Student: The target is a bacterial cyclase.

Target sequence: MPFVVRIEHSVPSFEKWKQAFDGDPADRKGSGVRRYQILRPQDDPNYVMIDLEFDTAGDAERFLRALERIWSGAGKAFMHNARARVAARVEAKEL

Starting nanobody: QVQLQESGGGLVQPGGSLRLSCAASGTTFKDNSVGWYRQAPGKERELVASIFIGDLTLYAESVEGRFTISRDNVKNTLYLQMNSLKPEDTAMYYCRDGKTESWGQGTQVTVSS

Predicted starting complex, target first:
Amino acid sequence: MPFVVRIEHSVPSFEKWKQAFDGDPADRKGSGVRRYQILRPQDDPNYVMIDLEFDTAGDAERFLRALERIWSGAGKAFMHNARARVAARVEAKEL
Amino acid sequence: QVQLQESGGGLVQPGGSLRLSCAASGTTFKDNSVGWYRQAPGKERELVASIFIGDLTLYAESVEGRFTISRDNVKNTLYLQMNSLKPEDTAMYYCRDGKTESWGQGTQVTVSS
């Protein structure tokens, strides 16, 4: 679980984007996503930040490529200006 | 209990056409995001096409313009019309209901001369 795909992009309608996200067109579980979260900036309700957690960098990189195909295609009906990075988890703690 | 059953696969020559069907029970496609996926031997399963609430569609770049996804809400059936088939389209094709995360058993499509 030491790898995260960190994504952010704009959404003209959060509700329509969330319906598309919940449809899971890239099959998150089958692609190795173990956990995810969706955040919305308090100062921009038409923007989302998403972390997707993986056990391996290879799974993270493959899933990011699948997302990029969606973003460059029909995903344009739901979201714009995606930016994403694969990151290694250095530390996570409960305090 | 959700069950998805694909049909319509087969052997076809390059340039040919096939129409895949996926009949569903235990779920209602009308309100779900549903789609077609494929997996060739030794490759990862990949999205082919999805249809969402409001009948918005999503296609893989490699099939856009050649494949058409549709659904019949009365028959609770998802379709994939595949035209201008290429050998690269050879794969096992699966139906998926994204809301229930359910998969069918698959139907084989083989494109070869």

Tutor: Every structure and effect discussed here is a model's prediction, and none has been checked by experiment.

Student: Numbering sequentially along each chain, what do the nanobody mutations I53Y in CDR2 and G98Y in CDR3 do together?

Tutor: The predicted effect is negative. In the starting design, Ile53 rests against target Gln19, and Gly98 grazes target Asp22 and Gly23. The variant cannot be placed reliably on the target, so crowding by either large ring is only a guess. The starting design remains the parent, the best so far, on which the next variant is built.

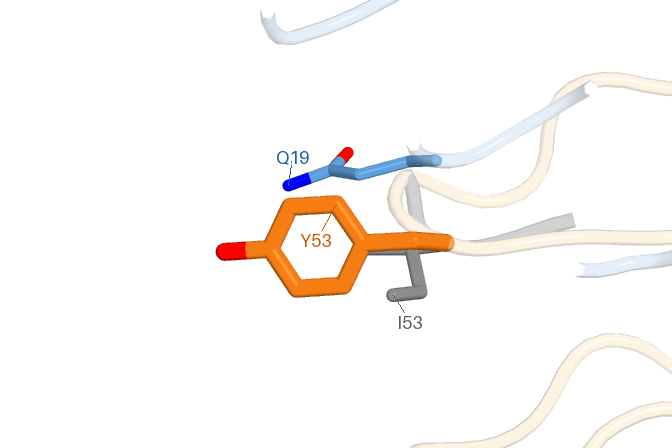
I53Y near target Gln19, with the variant overlaid on the parent's pose, the old side chain gray, the new one orange and the target blue. Here and below, any dashes link polar atoms that lie close in one sampled model; the text counts only contacts that most of the models share.

Student: What about G98R alone?

Tutor: It is expected to reduce affinity. Arginine puts a long, positive side chain where glycine hardly meets the target, but no dependable binding arrangement emerges, so the contacts don't explain the loss. The parent stays.

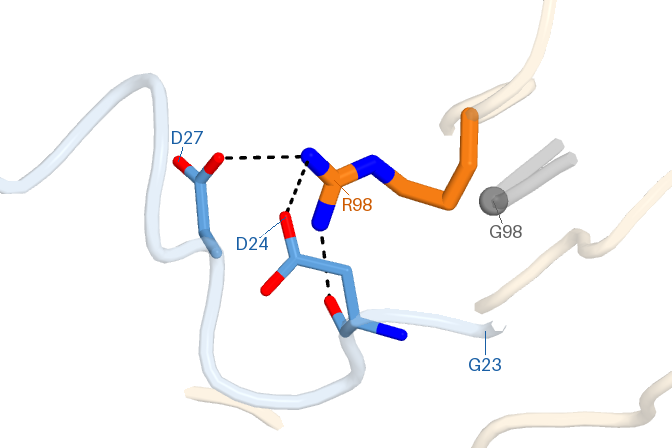
G98R beside target Gly23, Asp24 and Asp27.

Student: And L58F in CDR2 with T100S in CDR3?

Tutor: Computed binding goes up, and this variant becomes the parent. Leu58 touches target Pro25, Ile70 and Ala74, whereas Phe58, in a shifted pose, covers target Pro25, Ala26, Arg69 and Ile70. Position 100 makes no lasting contact either way, so the broad ring is the likelier cause, though the mutations come together.

The shift brings binder Tyr37 against target Asp27 and binder Leu47 against target Ala26, while binder Ser50 gains a hydrogen bond to the target's Pro25 backbone. The binder gives up the salt bridge from Glu44 to target Arg62, and hydrogen bonds from Tyr37 and Arg96 to the target backbone at Pro25 and Asp24, respectively.

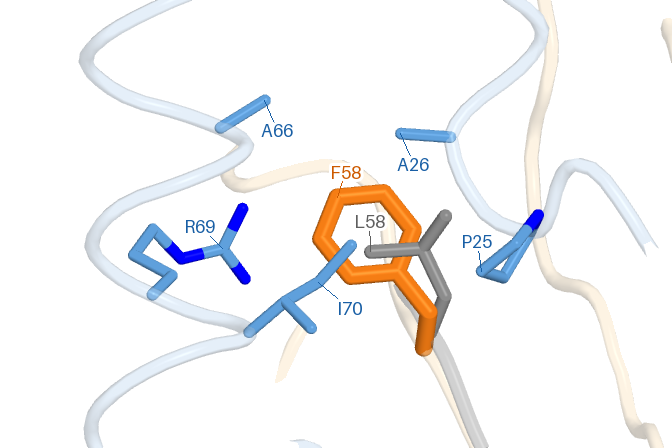
L58F among target Pro25, Ala26, Ala66, Arg69 and Ile70, with the old binder overlaid on the new pose.

Student: How do S50H and L56Y, both in CDR2, fare?

Tutor: The pair is computed to be unfavorable and is dropped. The parent's Ser50 bonds to the target's Pro25 backbone, and its Leu56 lies against target Ala74 and Phe78. The bulkier replacements may not fit, but their placement is uncertain.

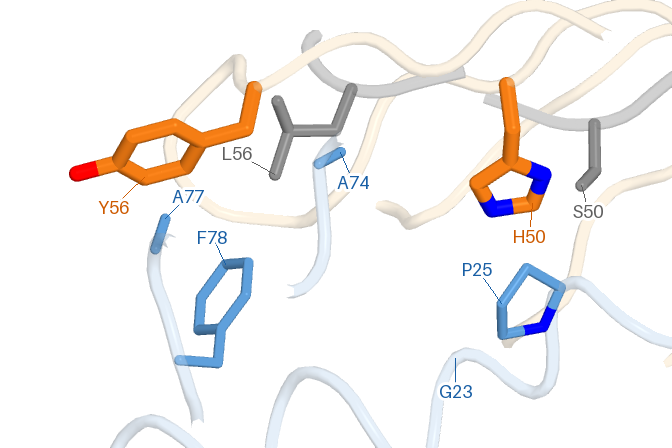
L56Y and S50H with target Gly23, Pro25, Ala74, Ala77 and Phe78.

Student: What happens with S50D, F52V and Y59W, all in CDR2?

Tutor: They are predicted to destabilize the complex greatly, so the parent stays. Its Ser50 and Phe52 both engage target Pro25, and its Tyr59 backbone bonds to target Arg69. The variant has no trustworthy pose. Aspartate is a poor partner for a backbone carbonyl and valine offers less surface than phenylalanine, but no mutation can be singled out.

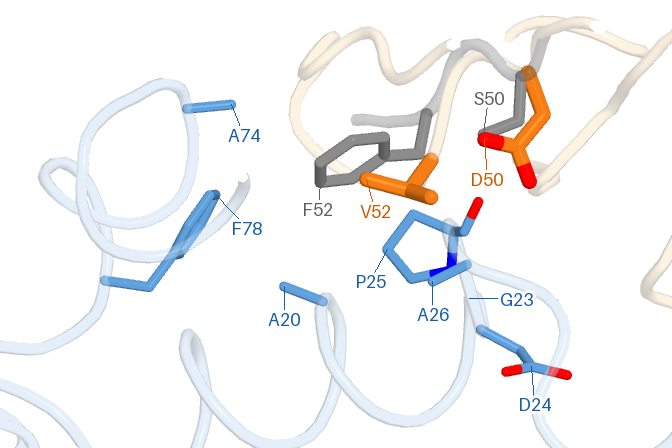
F52V and S50D overlaid on the parent's pose, near target Ala20, Gly23, Asp24, Pro25 and Ala26.

Student: And S50T, I53L and Y59N?

Tutor: The predicted effect is strongly positive, and all three pass into the new parent. Thr50 keeps the hydrogen bond to target Pro25 and now also presses against that residue, plausibly through its extra methyl group. Leu53 retains isoleucine's contacts with target Gln19 and Phe78 and adds Ala20. Asn59 preserves the backbone bond to target Arg69. Snugger packing may explain the gain, but the credit belongs to the set.

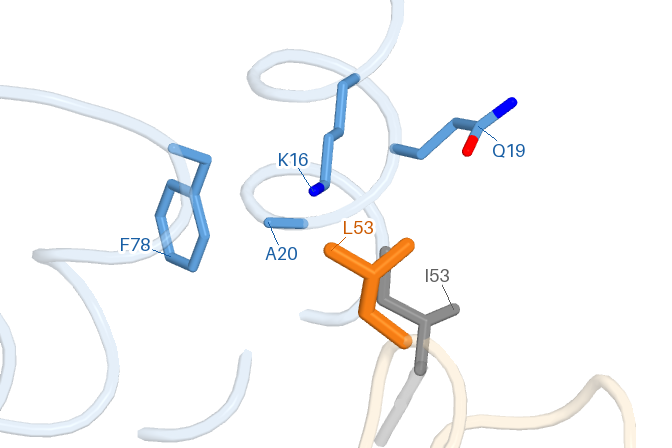
I53L beside target Lys16, Gln19, Ala20 and Phe78.

Student: What about S33D in CDR1, with L53P and N59Q?

Tutor: Computed binding goes down sharply, and the parent is kept. Its Ser33 bonds to the backbone of target Gly23, its Leu53 covers target Gln19, Ala20 and Phe78, and its Asn59 bonds to target Arg69. The new contacts are unresolved. Aspartate may forfeit serine's bond, and proline may distort CDR2.

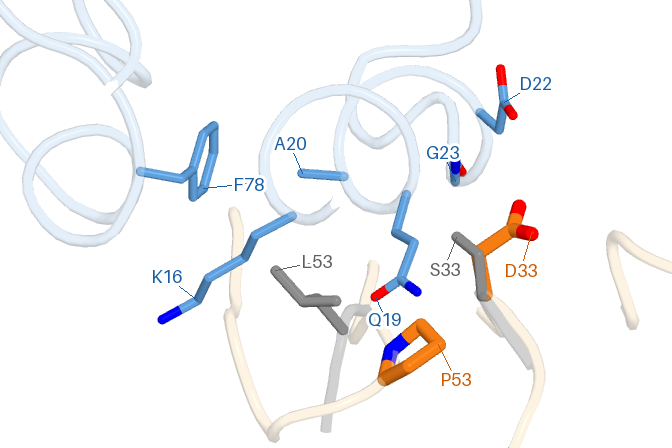
L53P and S33D overlaid on the parent's pose, near target Gln19, Ala20, Asp22, Gly23 and Phe78.

Student: Suppose the mutations are T50S, L53G and F58L.

Tutor: That variant is expected to reduce affinity greatly and is set aside. Each mutation trims a side chain that touches the target: Thr50 at target Pro25, Leu53 around target Ala20, and Phe58 between target Pro25 and Ile70. Lost packing is a reasonable inference, although no clear pose confirms it.

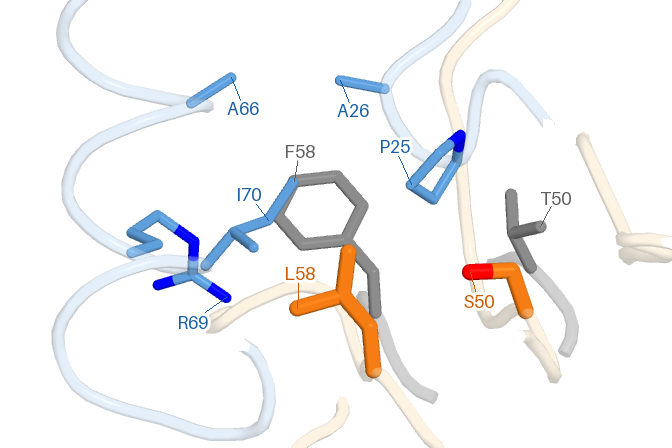
F58L and T50S with target Pro25, Ala26, Ala66, Arg69 and Ile70.

Student: How does T50V with N59F do?

Tutor: It is computed to be highly unfavorable, leaving the parent in place. Val50 still touches target Pro25 but lacks the hydroxyl for the hydrogen bond, while Phe59 keeps the backbone bond to target Arg69. Binder Tyr37, Leu47 and Leu56 lose interactions with target Asp27, Ala26 and Ala74, respectively, though binder Arg96 gains a salt bridge to target Asp24.

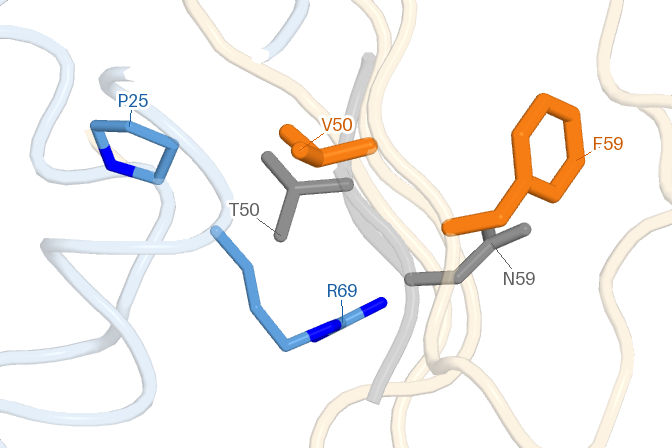
T50V and N59F beside target Pro25 and Arg69.

Student: And F58L by itself?

Tutor: The predicted effect is strongly negative, so Phe58 stays. Its ring spans target Pro25 and Ala26 in a loop and Ala66, Arg69 and Ile70 in a helix. With leucine, the nanobody finds no well-defined position. This isolates position 58 and suggests that a smaller, branched side chain bridges those surfaces poorly.

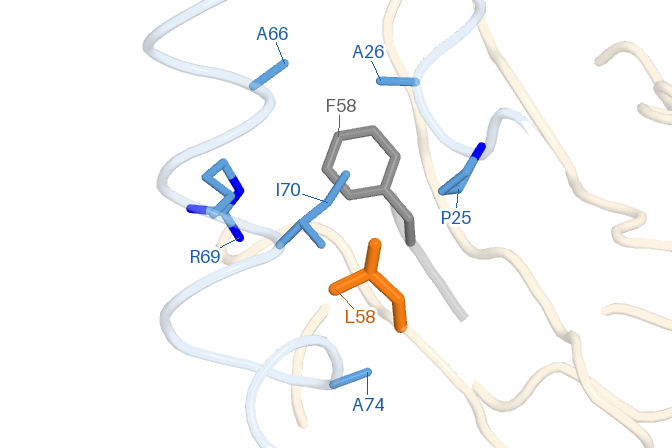
F58L among target Pro25, Ala26, Ala66, Arg69, Ile70 and Ala74.

Student: What does L56D do?

Tutor: It is predicted to destabilize the complex severely and is not kept. Leu56 nestles against target Ala74 and Phe78, whereas Asp56 only skims them and Ala77. A charged group probably suits this nonpolar patch badly. Elsewhere, binder Tyr37 switches hydrogen-bond partners and binder Arg96 engages target Asp24, but binder Ser33 loses its bond to target Gly23 and binder Leu47 leaves target Ala26.

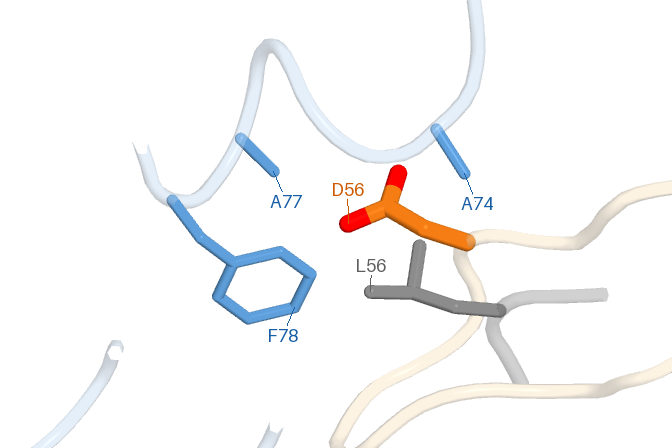
L56D beside target Ala74, Ala77 and Phe78.

Student: What about F58M?

Tutor: Computed binding goes down steeply, and the parent stands. Phe58's contacts across the target's loop and helix give way to an uncertain pose. Methionine is hydrophobic too, but its flexible chain presumably cannot replace a flat ring.

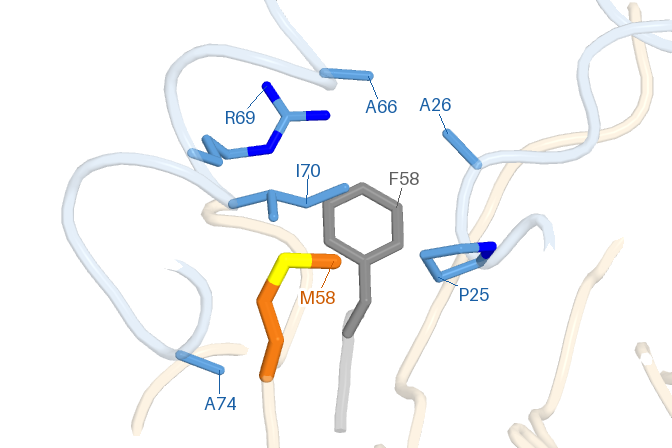
F58M among target Pro25, Ala26, Ala66, Arg69, Ile70 and Ala74.

Student: And T50S, L56V and F58L together?

Tutor: They are expected to reduce affinity substantially, and none is retained. The parent's larger side chains reach target Pro25, Ile70, Ala74 and Phe78, among others, while the variant's contacts cannot be assigned. F58L alone already causes a large predicted loss, so this says little about the other mutations.

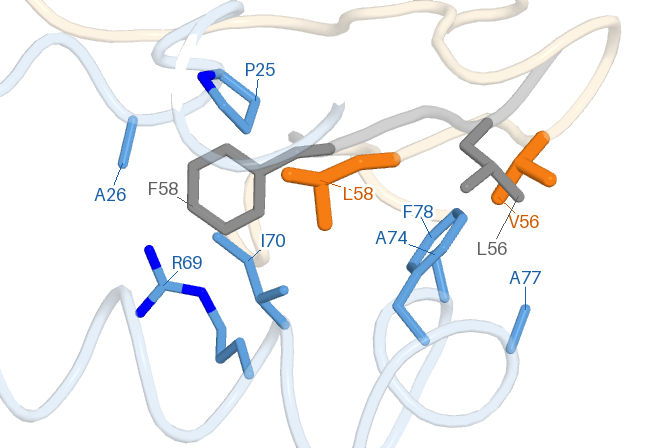
F58L and L56V near target Pro25, Ala26, Arg69, Ile70, Ala74 and Phe78.

Student: What does N59F do on its own?

Tutor: Its predicted effect is negative, so Asn59 stays. Both residues bond to target Arg69 through their backbone, and the contacts don't explain the difference. The loss is larger when T50V accompanies N59F, which suggests that Thr50's hydroxyl matters.

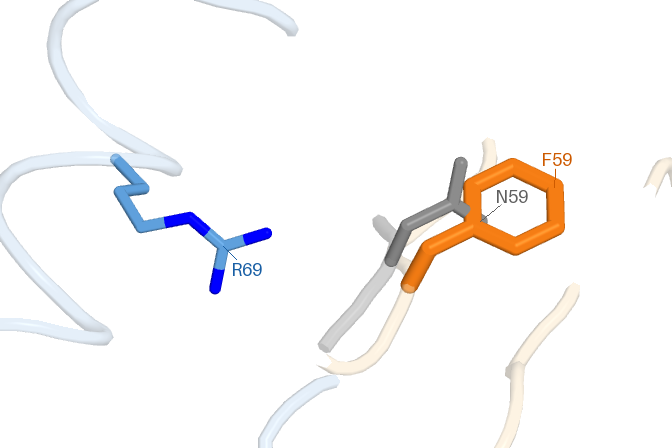
N59F next to target Arg69.

Student: How about G98K?

Tutor: It is expected to enhance affinity, and this variant becomes the parent. Gly98 has no persistent contact, whereas Lys98 lies along target Asp24 and forms salt bridges with it and Asp27. Binder Arg96 also gains a salt bridge to target Asp27. Charge pairing plausibly helps, yet arginine at 98 is computed to be unfavorable in the starting design, so side-chain shape or the surrounding pose probably matters too.

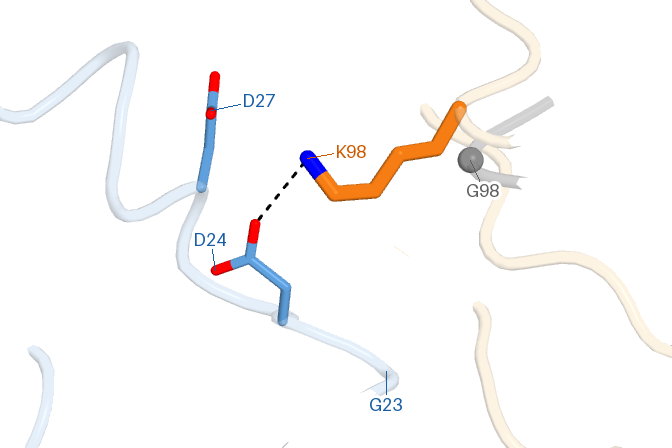
G98K beside target Gly23, Asp24 and Asp27.

Student: What follows from L53M, F58L and, in CDR3, R96Y?

Tutor: The combination is computed to be very unfavorable and is discarded. Met53 keeps leucine's partners, but Leu58 no longer reaches target Ala66 or Arg69, and Tyr96 loses the salt bridge to target Asp27 with no stable replacement. Binder Phe52 also leaves target Ala20, and binder Glu61 leaves target Arg69. F58L is a likely contributor, while the cost of R96Y alone is unknown.

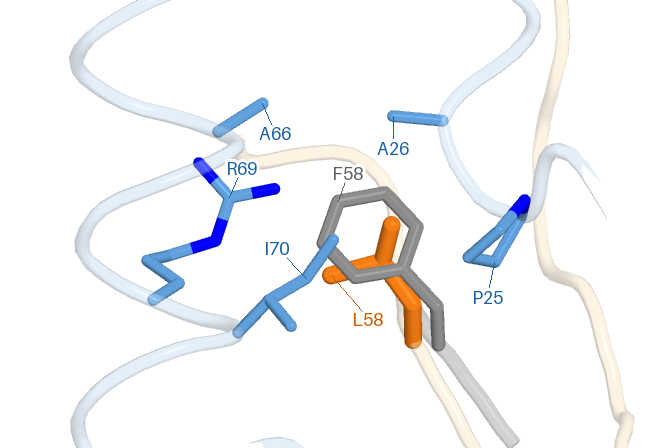
F58L with target Pro25, Ala26, Ala66, Arg69 and Ile70.

Student: And L53R?

Tutor: Computed binding goes down, so Leu53 remains. Arg53 touches the same target residues, Gln19, Ala20 and Phe78, and even adds a hydrogen bond to Gln19. The contacts alone don't explain the loss, but partly burying a charge may cost more than that bond returns.

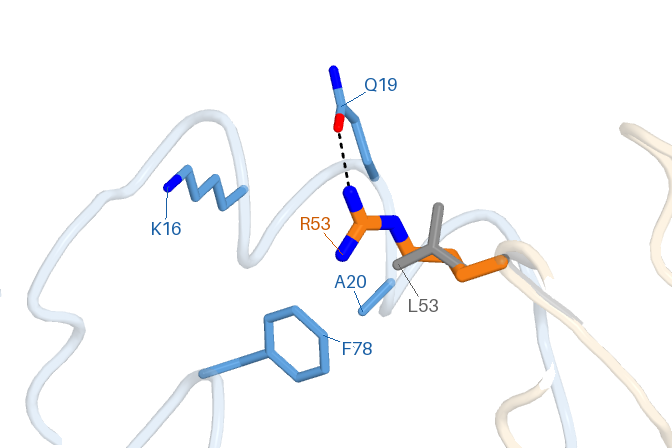
L53R beside target Lys16, Gln19, Ala20 and Phe78.

Student: What about F52I?

Tutor: It is predicted to destabilize the complex, and the parent keeps Phe52. Isoleucine still meets target Ala20, Gly23 and Pro25, but binder Arg96 loses its salt bridge to target Asp27. The ring may fill this space better and help hold neighboring contacts in place.

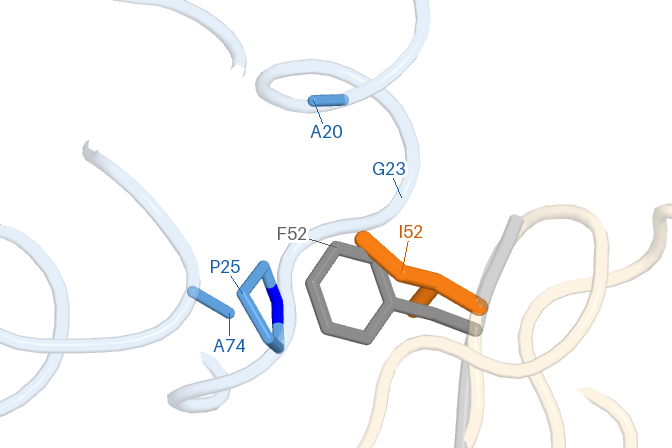
F52I near target Ala20, Gly23, Pro25 and Ala74.

Student: And F58M in the parent carrying Lys98?

Tutor: The predicted effect is strongly negative, and the mutation is dropped. The pose moves, with Met58 keeping target Pro25 and Ile70 but trading Ala26, Ala66 and Arg69 for Ala74 and Phe78. Binder Tyr37 and Leu47 settle on target Pro25, Tyr37 lets go of target Asp27, and binder Ser33 loses its bond to target Gly23. The ring appears to help set the whole nanobody's position.

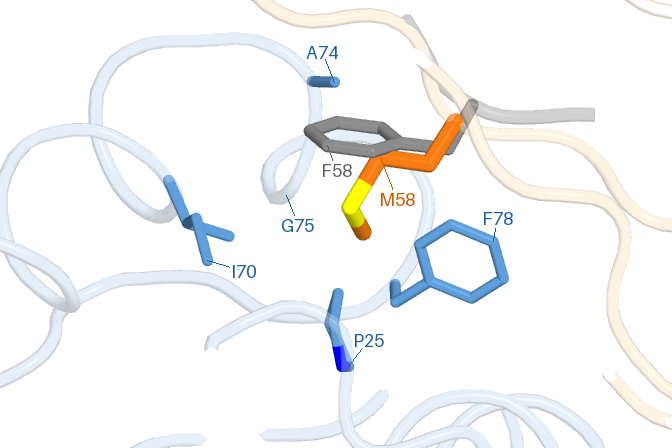
F58M near target Pro25, Ile70, Ala74, Gly75 and Phe78, with the old binder overlaid on the new pose.

Student: Which design comes out best overall?

Tutor: The one carrying S50T, I53L, L58F, Y59N, G98K and T100S. Its computed binding is far better than the starting design's, and its interface is predicted with confidence.

Final nanobody: QVQLQESGGGLVQPGGSLRLSCAASGTTFKDNSVGWYRQAPGKERELVATIFLGDLTFNAESVEGRFTISRDNVKNTLYLQMNSLKPEDTAMYYCRDKKSESWGQGTQVTVSS

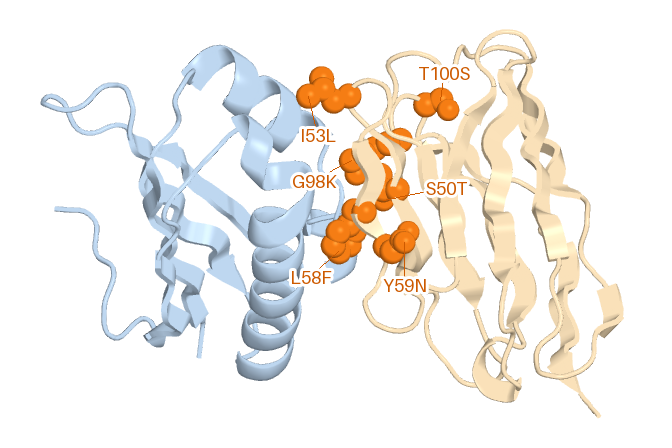
The whole final complex, with the target pale blue, the binder pale orange and side chains that differ from the start as orange spheres.

Student: So what does this target want from a binder?

Tutor: The predictions favor a largely nonpolar CDR2 fitted around target Pro25 and the nearby helices. The clearest preference is for phenylalanine at binder position 58, spanning loop and helix. Binder Leu56 suits target Ala74 and Phe78, while an aromatic Phe52 and an uncharged Leu53 cover the area around target Ala20.

Small hydroxyl-bearing residues on the binder, Thr50 and Ser33, bond to the target's backbone at Pro25 and Gly23. The target's acidic Asp24 and Asp27 are met by binder Lys98, with binder Arg96 and Tyr37 also holding Asp27.

The predictions disfavor leucine or methionine at binder position 58, aspartate at 56, arginine at 53, isoleucine at 52, phenylalanine at 59 and probably losing the hydroxyl at 50. They favor keeping charge off the nonpolar patches and placing it where the pose lets it pair with the acidic loop.